The target is a UPF0033 domain-containing protein from Cyanobacteriota, possibly just one domain of it. Its site combines a helix, a strand rich in glutamates and a stretch near the N-terminus.

The target sequence is: MSDSPLSEHNYNNNQPFIADAHLDLRGTPCPINFVRTKLKLEQMPPNSLLEVWLDPGEPVEQVPDSLVMEGYQLESIEERQEFFSLLIRRPTSLSIMER

The binder is an antibody Fv, which starts as: VH: QVQLVQSGAEVKKPGSSVKVSCKASGYSLRLSANHWVRQAPGQGLEWIGVIDLFFGKIAYNQKFKGRATITADKSTSTAYMELSSLRSEDTAVYYCARHNSVSPFSDYPMAVWGQGTLVTVSS VL: QIQLTQSPSSLSASVGDRVTITCSASSSVNYVYWYQQKPGKAPKAWIYKTSNLASGVPSRFSGSGSGTDYTLTISSLQPEDFATYYCQQGQDDDYTFGGGTKVEIK

Computed backbone of the complex, before any changes:
């Protein structure tokens, strides 16, 4: 398991999700934060994992819902001290959003 | 600061129902997993159930299925547990507890606990 | 439903003693969590995922184990450690607690 900057020693017997890319969207308003998340996922290999940081309030209340509604696989939402961390799996085909 | 504040103590007769509330301050209830746990006097902890509104998970301890109902009101950031057909053995302190993360595939530790609500069932 | 059996149910120990509490699962689980509870208070999260100390937990505490057998160890017992400790598992959305281990001052 690769080391995480968050908890190398605290994860000795654990297999945490390891993000393949990171996107800091704190300070970015809706819907721009959602659009940037989708564009980043499009640039990533299928099934790879993106970590996104979002502000409390409208961003964290709307971006996760929008991603789920469009068929993205949201692996977790974690509350950090002053922001939220989303883990999103890039789908195998971006056309799956067209149901 | 994050707090879980529960409704006050209740005294109930056998056969009635009780509904305990748990209000979360400062955070969206929909983005956290919320447990209910009870502790009879002098006894250990007993899990009742959990609700996660984002991924739509609700699970109950089989012992309480049919008697316990866990719900939540997103607009007031309040979780509820209702226990029906009360018996003297249901006398306990009832706790709500939350985890700051939700996932469709993981268990939820009980990171933050409310102060507890004493429910006394006496005839 | 996976049953957790804690041993011992209670113990008396002196300040400075090494204390080991066991938690045995009726079938294999991936992780065990530990909670500390003092009289009249709500439980506190103490150890996450078998071995990860919660914020503010002193380093004299440790957790270990795998499969069905898990332990919580206090390397040198302190006065503030006298409490009841519970193990817990949550596999397959079915959460269960051990019966608790009360640690008392001798």
């Amino acid at each position: 398991m690769s080391d995480s900057p968050l908890s190398e020693h605290n994860y000795n017997n654990n297999q945490p999700f390891i993000a393949d890319a990171h996107l800091d969207l704190r300070g970015t308003p809706c819907p721009i934060n959602f659009v940037r998340t989708k564009l980043k996922l499009e640039q990533m290999p299928p099934n790879s994992l993106l970590e996104v940081w979002l502000d409390p309030g409208e961003p964290v209340e709307q971006v996760p819902d929008s991603l789920v509604m469009e068929g993205y696989q949201l692996e977790s939402i974690e509350e950090r001290q002053e922001f939220f961390s989303l883990l999103i799996r890039r789908p195998t085909s971006l056309s799956i959003m067209e149901r | 600061q994050v707090q879980l504040v529960q409704s006050g103590a209740e005294v109930k007769k056998p056969g009635s129902s009780v509904k305990v509330s748990c209000k979360a301050s400062g955070y969206s209830l929909r983005l956290s997993a919320n447990h209910w746990v009870r502790q009879a006097p002098g006894q250990g902890l007993e899990w009742i159930g959990v609700i996660d509104l984002f991924f739509g998970k609700i699970a109950y301890n089989q012992k309480f299925k049919g008697r316990a109902t866990i719900t939540a009101d997103k607009s007031t950031s309040t979780a509820y547990m209702e226990l029906s057909s009360l018996r003297s053995e249901d006398t306990a302190v009832y706790y709500c507890a939350r985890h700051n993360s939700v996932s469709p595939f993981s268990d939820y530790p009980m990171a933050v606990w409310g102060q507890g609500t004493l429910v006394t069932v006496s005839s | 439903q996976i049953q957790l059996t804690q041993s011992p149910s209670s113990l008396s120990a002196s300040v400075g003693d090494r204390v080991t509490i066991t938690c045995s699962a009726s079938s294999s689980v991936n992780y065990v969590y530990w909670y500390q509870q003092k009289p009249g208070k709500a439980p506190k999260a103490w150890i996450y995922k078998t071995s990860n100390l919660a914020s503010g937990v002193p380093s004299r505490f440790s957790g270990s184990g795998s499969g069905t057998d898990y332990t919580l160890t206090i390397s040198s017992l302190q006065p503030e450690d006298f409490a009841t400790y519970y193990c817990q598992q949550g596999q397959d959305d079915d959460y269960t607690f051990g019966g608790g281990t009360k640690v008392e001052i001798k």

Binder residues are marked heavy or light and numbered sequentially along each chain, not by an antibody scheme. All structures and outcomes here are computed predictions, and none has been checked at the bench.

What happens if the first step swaps heavy Tyr27 to Asn, Arg98 to Lys and Phe105 to Trp? The tyrosine rests against target Glu79, the arginine forms a salt bridge with it, and the phenylalanine grazes target Gln73 and Glu75. The trio is expected to hurt badly. No reliable pose emerges, perhaps because the hold on Glu79 is disturbed, though no single swap can be blamed.

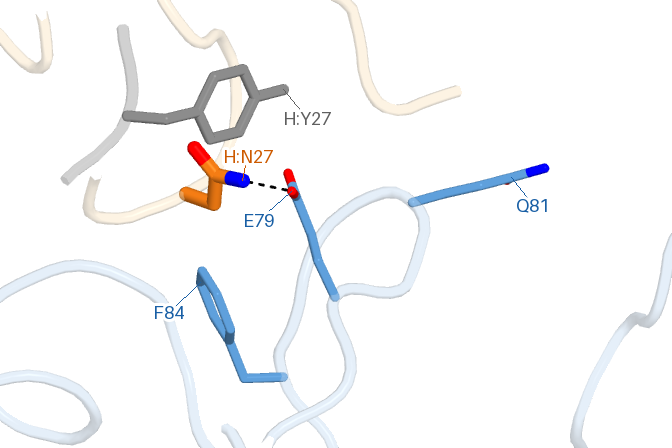
Heavy Tyr27 to Asn, with the old side chain gray, the new one orange, and target Glu79, Gln81 and Phe84 blue. The close-ups each come from a single predicted structure, whose polar contacts are dashed; the text goes by what most predictions agree on, which may be fewer bonds.

How about heavy Arg30 to Asn, Phe54 to Tyr and Phe55 to Leu? The arginine pairs with target Glu61 and Asp65. Both rings touch target Leu74, and heavy Phe54 also covers target Pro64, Asp65, Val68 and Ile77. This set is also expected to hurt greatly. The binder cannot be placed with confidence, plausibly because charge pairing and nonpolar packing change at once.

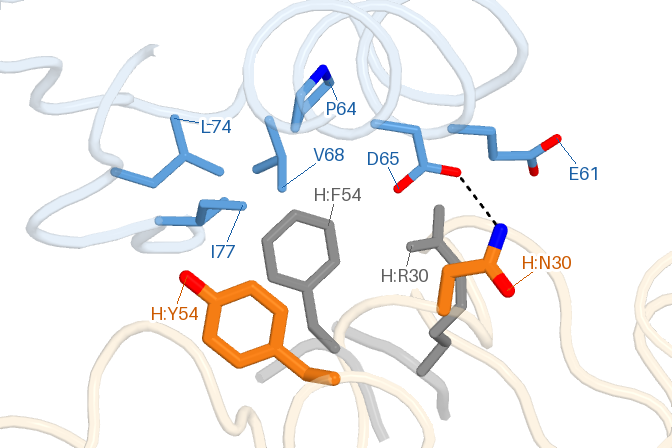
Heavy Phe54 to Tyr and Arg30 to Asn, near target Glu61, Pro64, Asp65 and Leu74.

Does it matter if heavy Asn100, whose backbone hydrogen-bonds to that of target Glu79, goes to Glu? It is expected to hurt a lot. The pose becomes uncertain, and repulsion from the acidic strand is a likely reason.

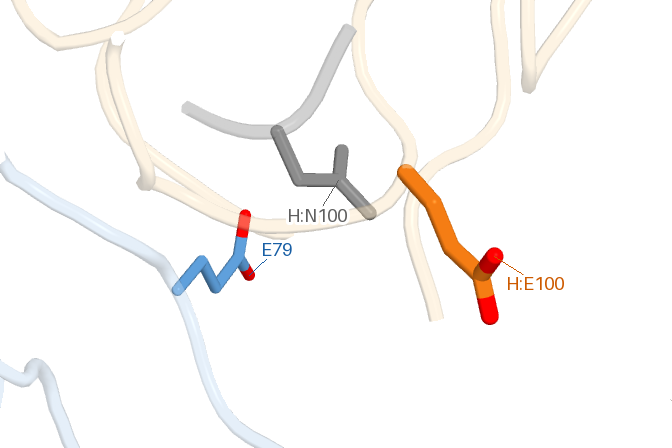
Heavy Asn100 to Glu, laid onto the earlier pose beside target Glu79.

What about heavy Ser28 to Asn, where the serine hydrogen-bonds to target Glu61? Expect it to hurt severely, leaving the starting design as the running best. No dependable pose is found, so the longer amide may be a poor substitute for the hydroxyl in this arrangement.

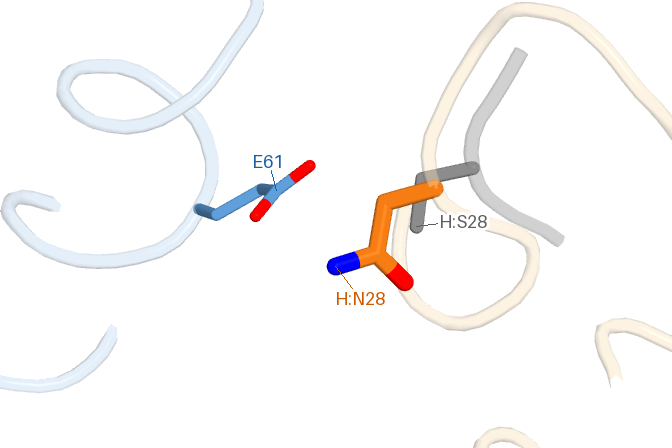
Heavy Ser28 to Asn, beside target Glu61.

What comes of heavy Pro104 to Arg, heavy Phe105 to Arg and light Gln91 to Glu? The old heavy residues only skim the target from Gln73 to Glu75, and the glutamine has no lasting contact. Together the swaps are expected to help, and all enter the running best.

In a shifted pose, heavy Arg104 hydrogen-bonds to the backbones of target Leu74 and Glu75. Heavy Arg105 makes backbone bonds with target Asn13 and Asn14 and lies against Gln15 and Phe17, though near the target's like-charged Arg89. Light Glu91 bonds to target Asn14. This wider grip probably outweighs contacts lost at heavy Phe54 and Ser103, but the credit belongs to the group.

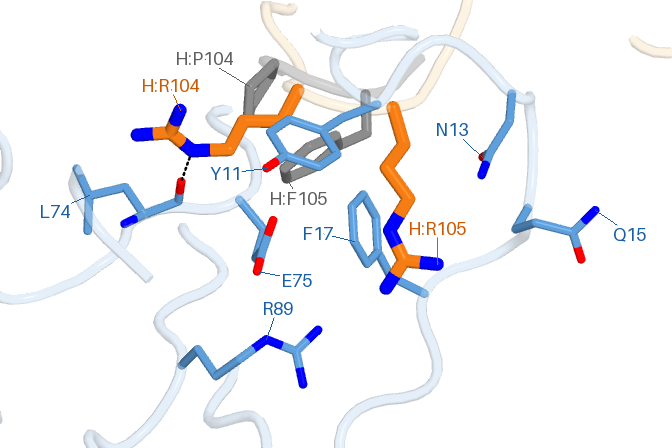
Heavy Pro104 to Arg and Phe105 to Arg, with the old binder laid onto the new pose near target Asn13, Phe17, Leu74 and Glu75.

How does heavy Ser103 to Glu fare, given that the serine now just brushes target Phe17, Glu75 and Ser76? It is expected to hurt sharply. There is no trustworthy pose, possibly because the swap brings a bigger, negative side chain toward Glu75.

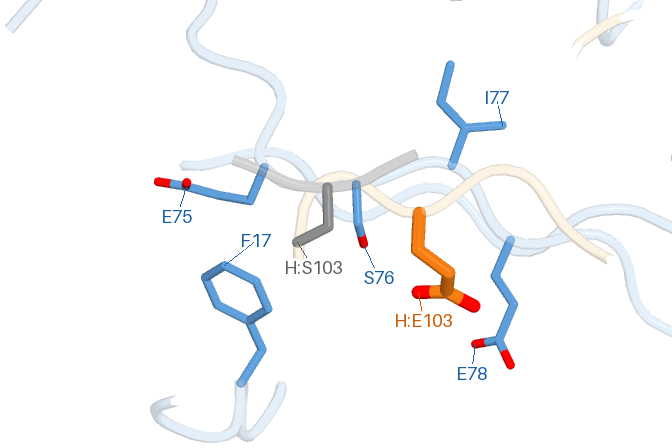
Heavy Ser103 to Glu, laid onto the earlier pose near target Phe17, Glu75 and Ser76.

What if heavy Ser28, now only lightly touching target Glu61, goes to Gly? That is expected to hurt. Glycine grazes target Glu61 and Phe84, while the pose moves and the losses include the salt bridge from heavy Arg98 to target Glu79. A looser loop may be responsible.

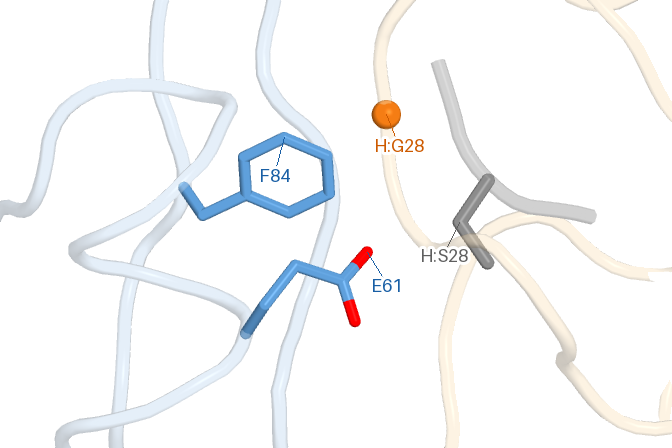
Heavy Ser28 to Gly, with target Glu61 and Phe84.

And heavy Ser28 to Asn, starting from that same faint contact with target Glu61? This time it is expected to help, and it joins the running best. Asparagine hardly touches Glu61 either, but heavy Leu31 gains contact with target Ile77 as heavy Arg30 loses its bond to the Glu61 backbone. The contacts do not fully explain the reversal, though the serine no longer has a hydrogen bond to give up.

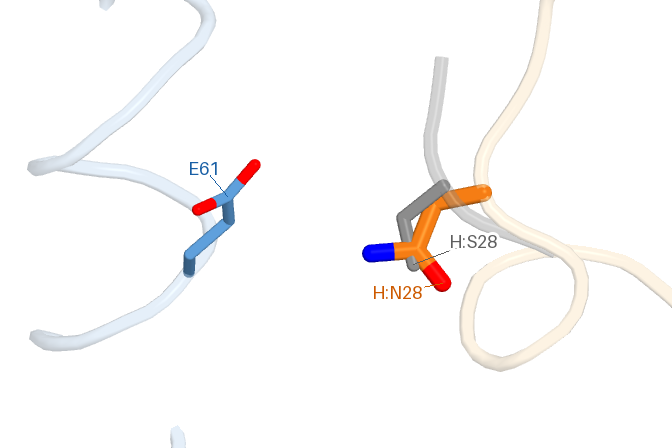
Heavy Ser28 to Asn, next to target Glu61.

What does heavy Ser101 to Phe do where the serine sits against target Glu78? It is expected to hurt considerably. The ring reaches target Gln15, Ser76 and Glu78, but the binder shifts and heavy Arg98 loses its salt bridge to target Glu79. Bulk here seems to add local contact at the expense of the overall fit.

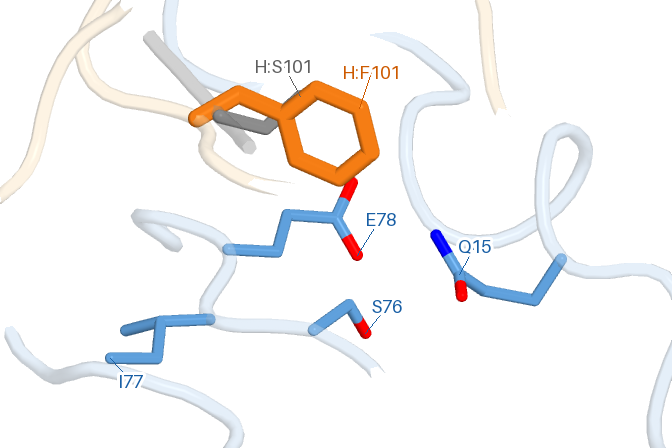
Heavy Ser101 to Phe, with the old binder laid onto the new pose near target Gln15, Ser76 and Glu78.

How do heavy Asn100 to Lys, heavy Arg105 to Ser and light Asp92 to Gly work out together? The asparagine bonds to the backbone of target Glu79, the arginine contacts target Asn13, Gln15, Pro16 and Phe17, and the aspartate's backbone bonds to target Asn12. This step is expected to hurt badly. Lysine keeps only the backbone pairing with Glu79, serine skims Phe17, and glycine makes no stable contact. Other light-chain contacts with target Asn12 and Asn14 vanish too, which may contribute.

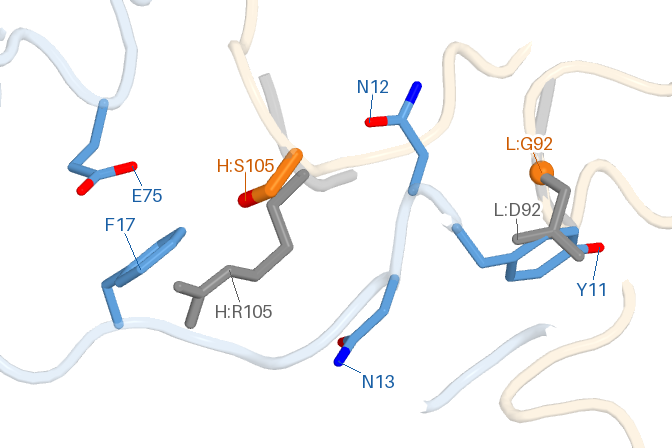
Heavy Arg105 to Ser and light Asp92 to Gly, with the old binder laid onto the new pose near target Asn12, Asn13 and Phe17.

What if heavy Ser101, still against target Glu78, goes to Gly? The swap is expected to help and is carried forward. Glycine scarcely meets the target, but in the adjusted pose heavy Ser103 bonds to the backbone of target Glu75, and heavy Arg104 forms a salt bridge with its side chain. Some contacts with target Asn12 and Glu79 are lost, yet removing bulk may let the loop settle better along the strand.

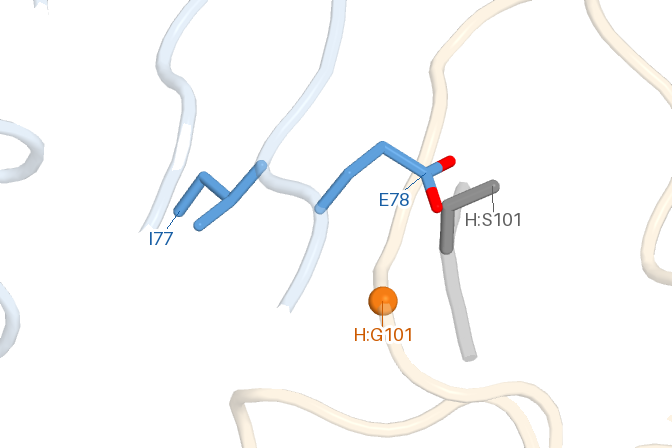
Heavy Ser101 to Gly, beside target Ile77 and Glu78.

With that bond to the target Glu75 backbone in place, what does heavy Ser103 to Glu do? Again, it is expected to hurt greatly. Glutamate leans on target Ser76, but the hydrogen bond goes and the pose moves, consistent with crowding or charge repulsion.

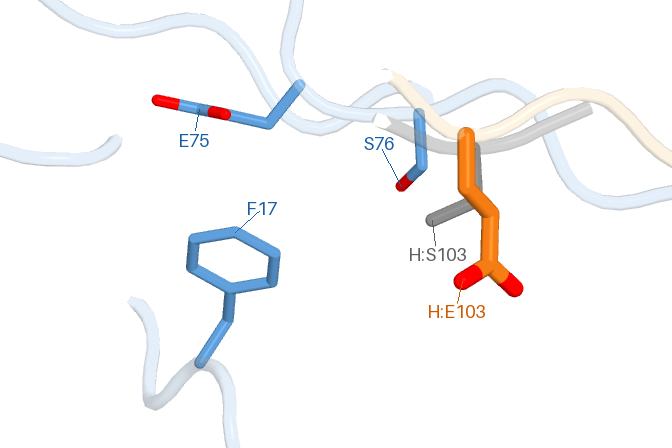
Heavy Ser103 to Glu, with target Phe17, Glu75 and Ser76.

What about heavy Arg105 to Ser alone, where the arginine lies on target Phe17 near Arg89? It is expected to make little difference, so the running best keeps arginine. Serine only grazes target Phe17 and Glu75, but heavy Pro109, light Tyr33 and light Lys49 pick up target Asn14, perhaps compensating. This suggests the earlier triple swap containing it suffered from its other members or their combination, although the background has since changed.

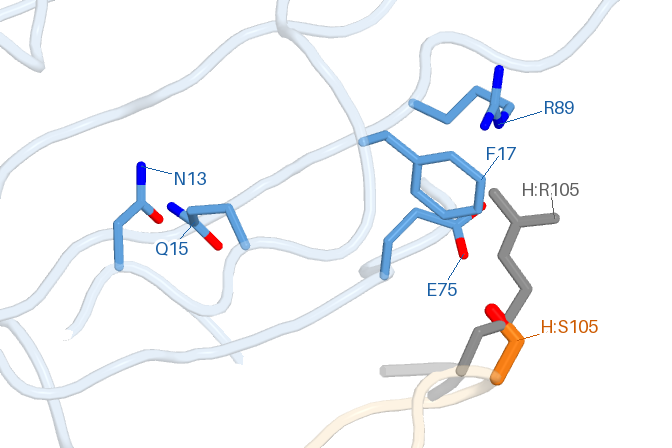
Heavy Arg105 to Ser, near target Phe17, Glu75 and Arg89.

What follows from heavy Ser32 to Tyr plus heavy Phe55 to Tyr? The serine has no consistent contact, and the phenylalanine rests on target Leu74 and Glu75. The pair is expected to help and enters the running best. Heavy Tyr32 hydrogen-bonds to target Glu79 and nestles against it and Phe84, while heavy Tyr55 bonds to the target Leu74 backbone. Either swap or both may supply the gain, which comes despite heavy Arg105 leaving target Phe17.

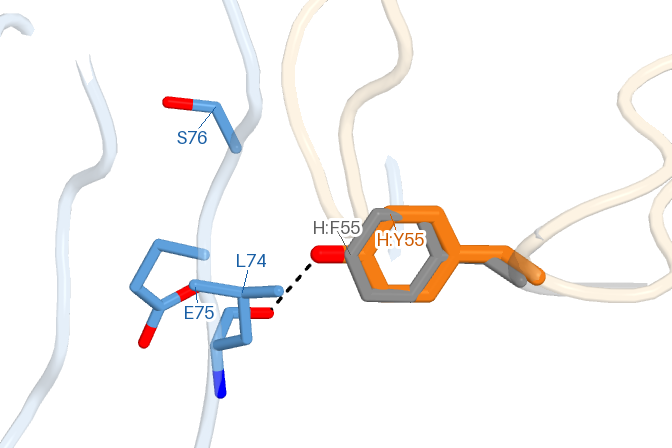
Heavy Phe55 to Tyr, beside target Leu74, Glu75 and Ser76.

How does heavy Ser103 to Glu play out alongside these tyrosines, with the serine still bonded to the target Glu75 backbone? Once more it is expected to hurt severely. No convincing pose remains, again suggesting a mismatch with the acidic strand.

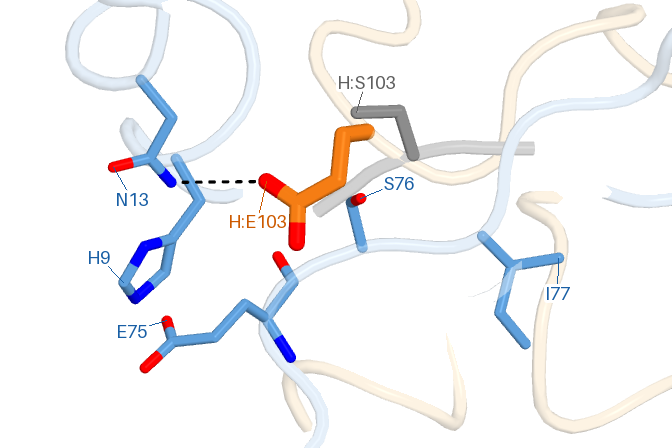
Heavy Ser103 to Glu, near target Glu75, Ser76 and Ile77.

The overall best design carries heavy Ser28 to Asn, Ser32 to Tyr, Phe55 to Tyr, Ser101 to Gly, Pro104 to Arg and Phe105 to Arg, plus light Gln91 to Glu. Together they are expected to help greatly relative to the start, and the interface is predicted with confidence.

Its sequence is: VH: QVQLVQSGAEVKKPGSSVKVSCKASGYNLRLYANHWVRQAPGQGLEWIGVIDLFYGKIAYNQKFKGRATITADKSTSTAYMELSSLRSEDTAVYYCARHNGVSRRSDYPMAVWGQGTLVTVSS VL: QIQLTQSPSSLSASVGDRVTITCSASSSVNYVYWYQQKPGKAPKAWIYKTSNLASGVPSRFSGSGSGTDYTLTISSLQPEDFATYYCQQGEDDDYTFGGGTKVEIK

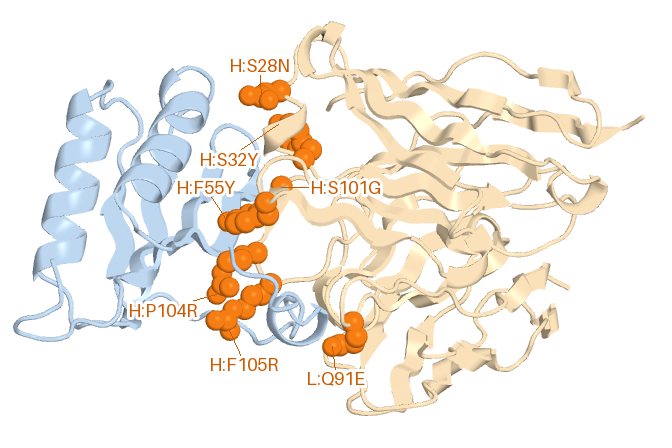
The final complex, with the target pale blue, the binder pale orange and side chains that differ from the start as orange spheres.

So what does this target want? The predictions favor a heavy CDR3 loop that pairs with its strand, backbone to backbone: heavy Asn100 with target Glu79, heavy Val102 with Ile77, and heavy Arg104 with Glu75. They favor arginines at heavy 30, 98 and 104 facing target Asp65, Glu79 and Glu75, and nonpolar heavy Leu31 and Phe54 covering the patch around target Ile77. Tyrosines at heavy 32 and 55 add hydrogen bonds, while heavy Asp107 and light Asn30 and Tyr31 hold target Asn14.

Small residues suit the middle of the loop, with glycine at heavy 101 and serine at heavy 103. The predictions argue against glutamate at heavy 100 or 103, a bulky ring at heavy 101 and glycine at heavy 28. Asparagine at heavy 28 is favored only after other swaps have shifted the pose, so that choice needs judging in context.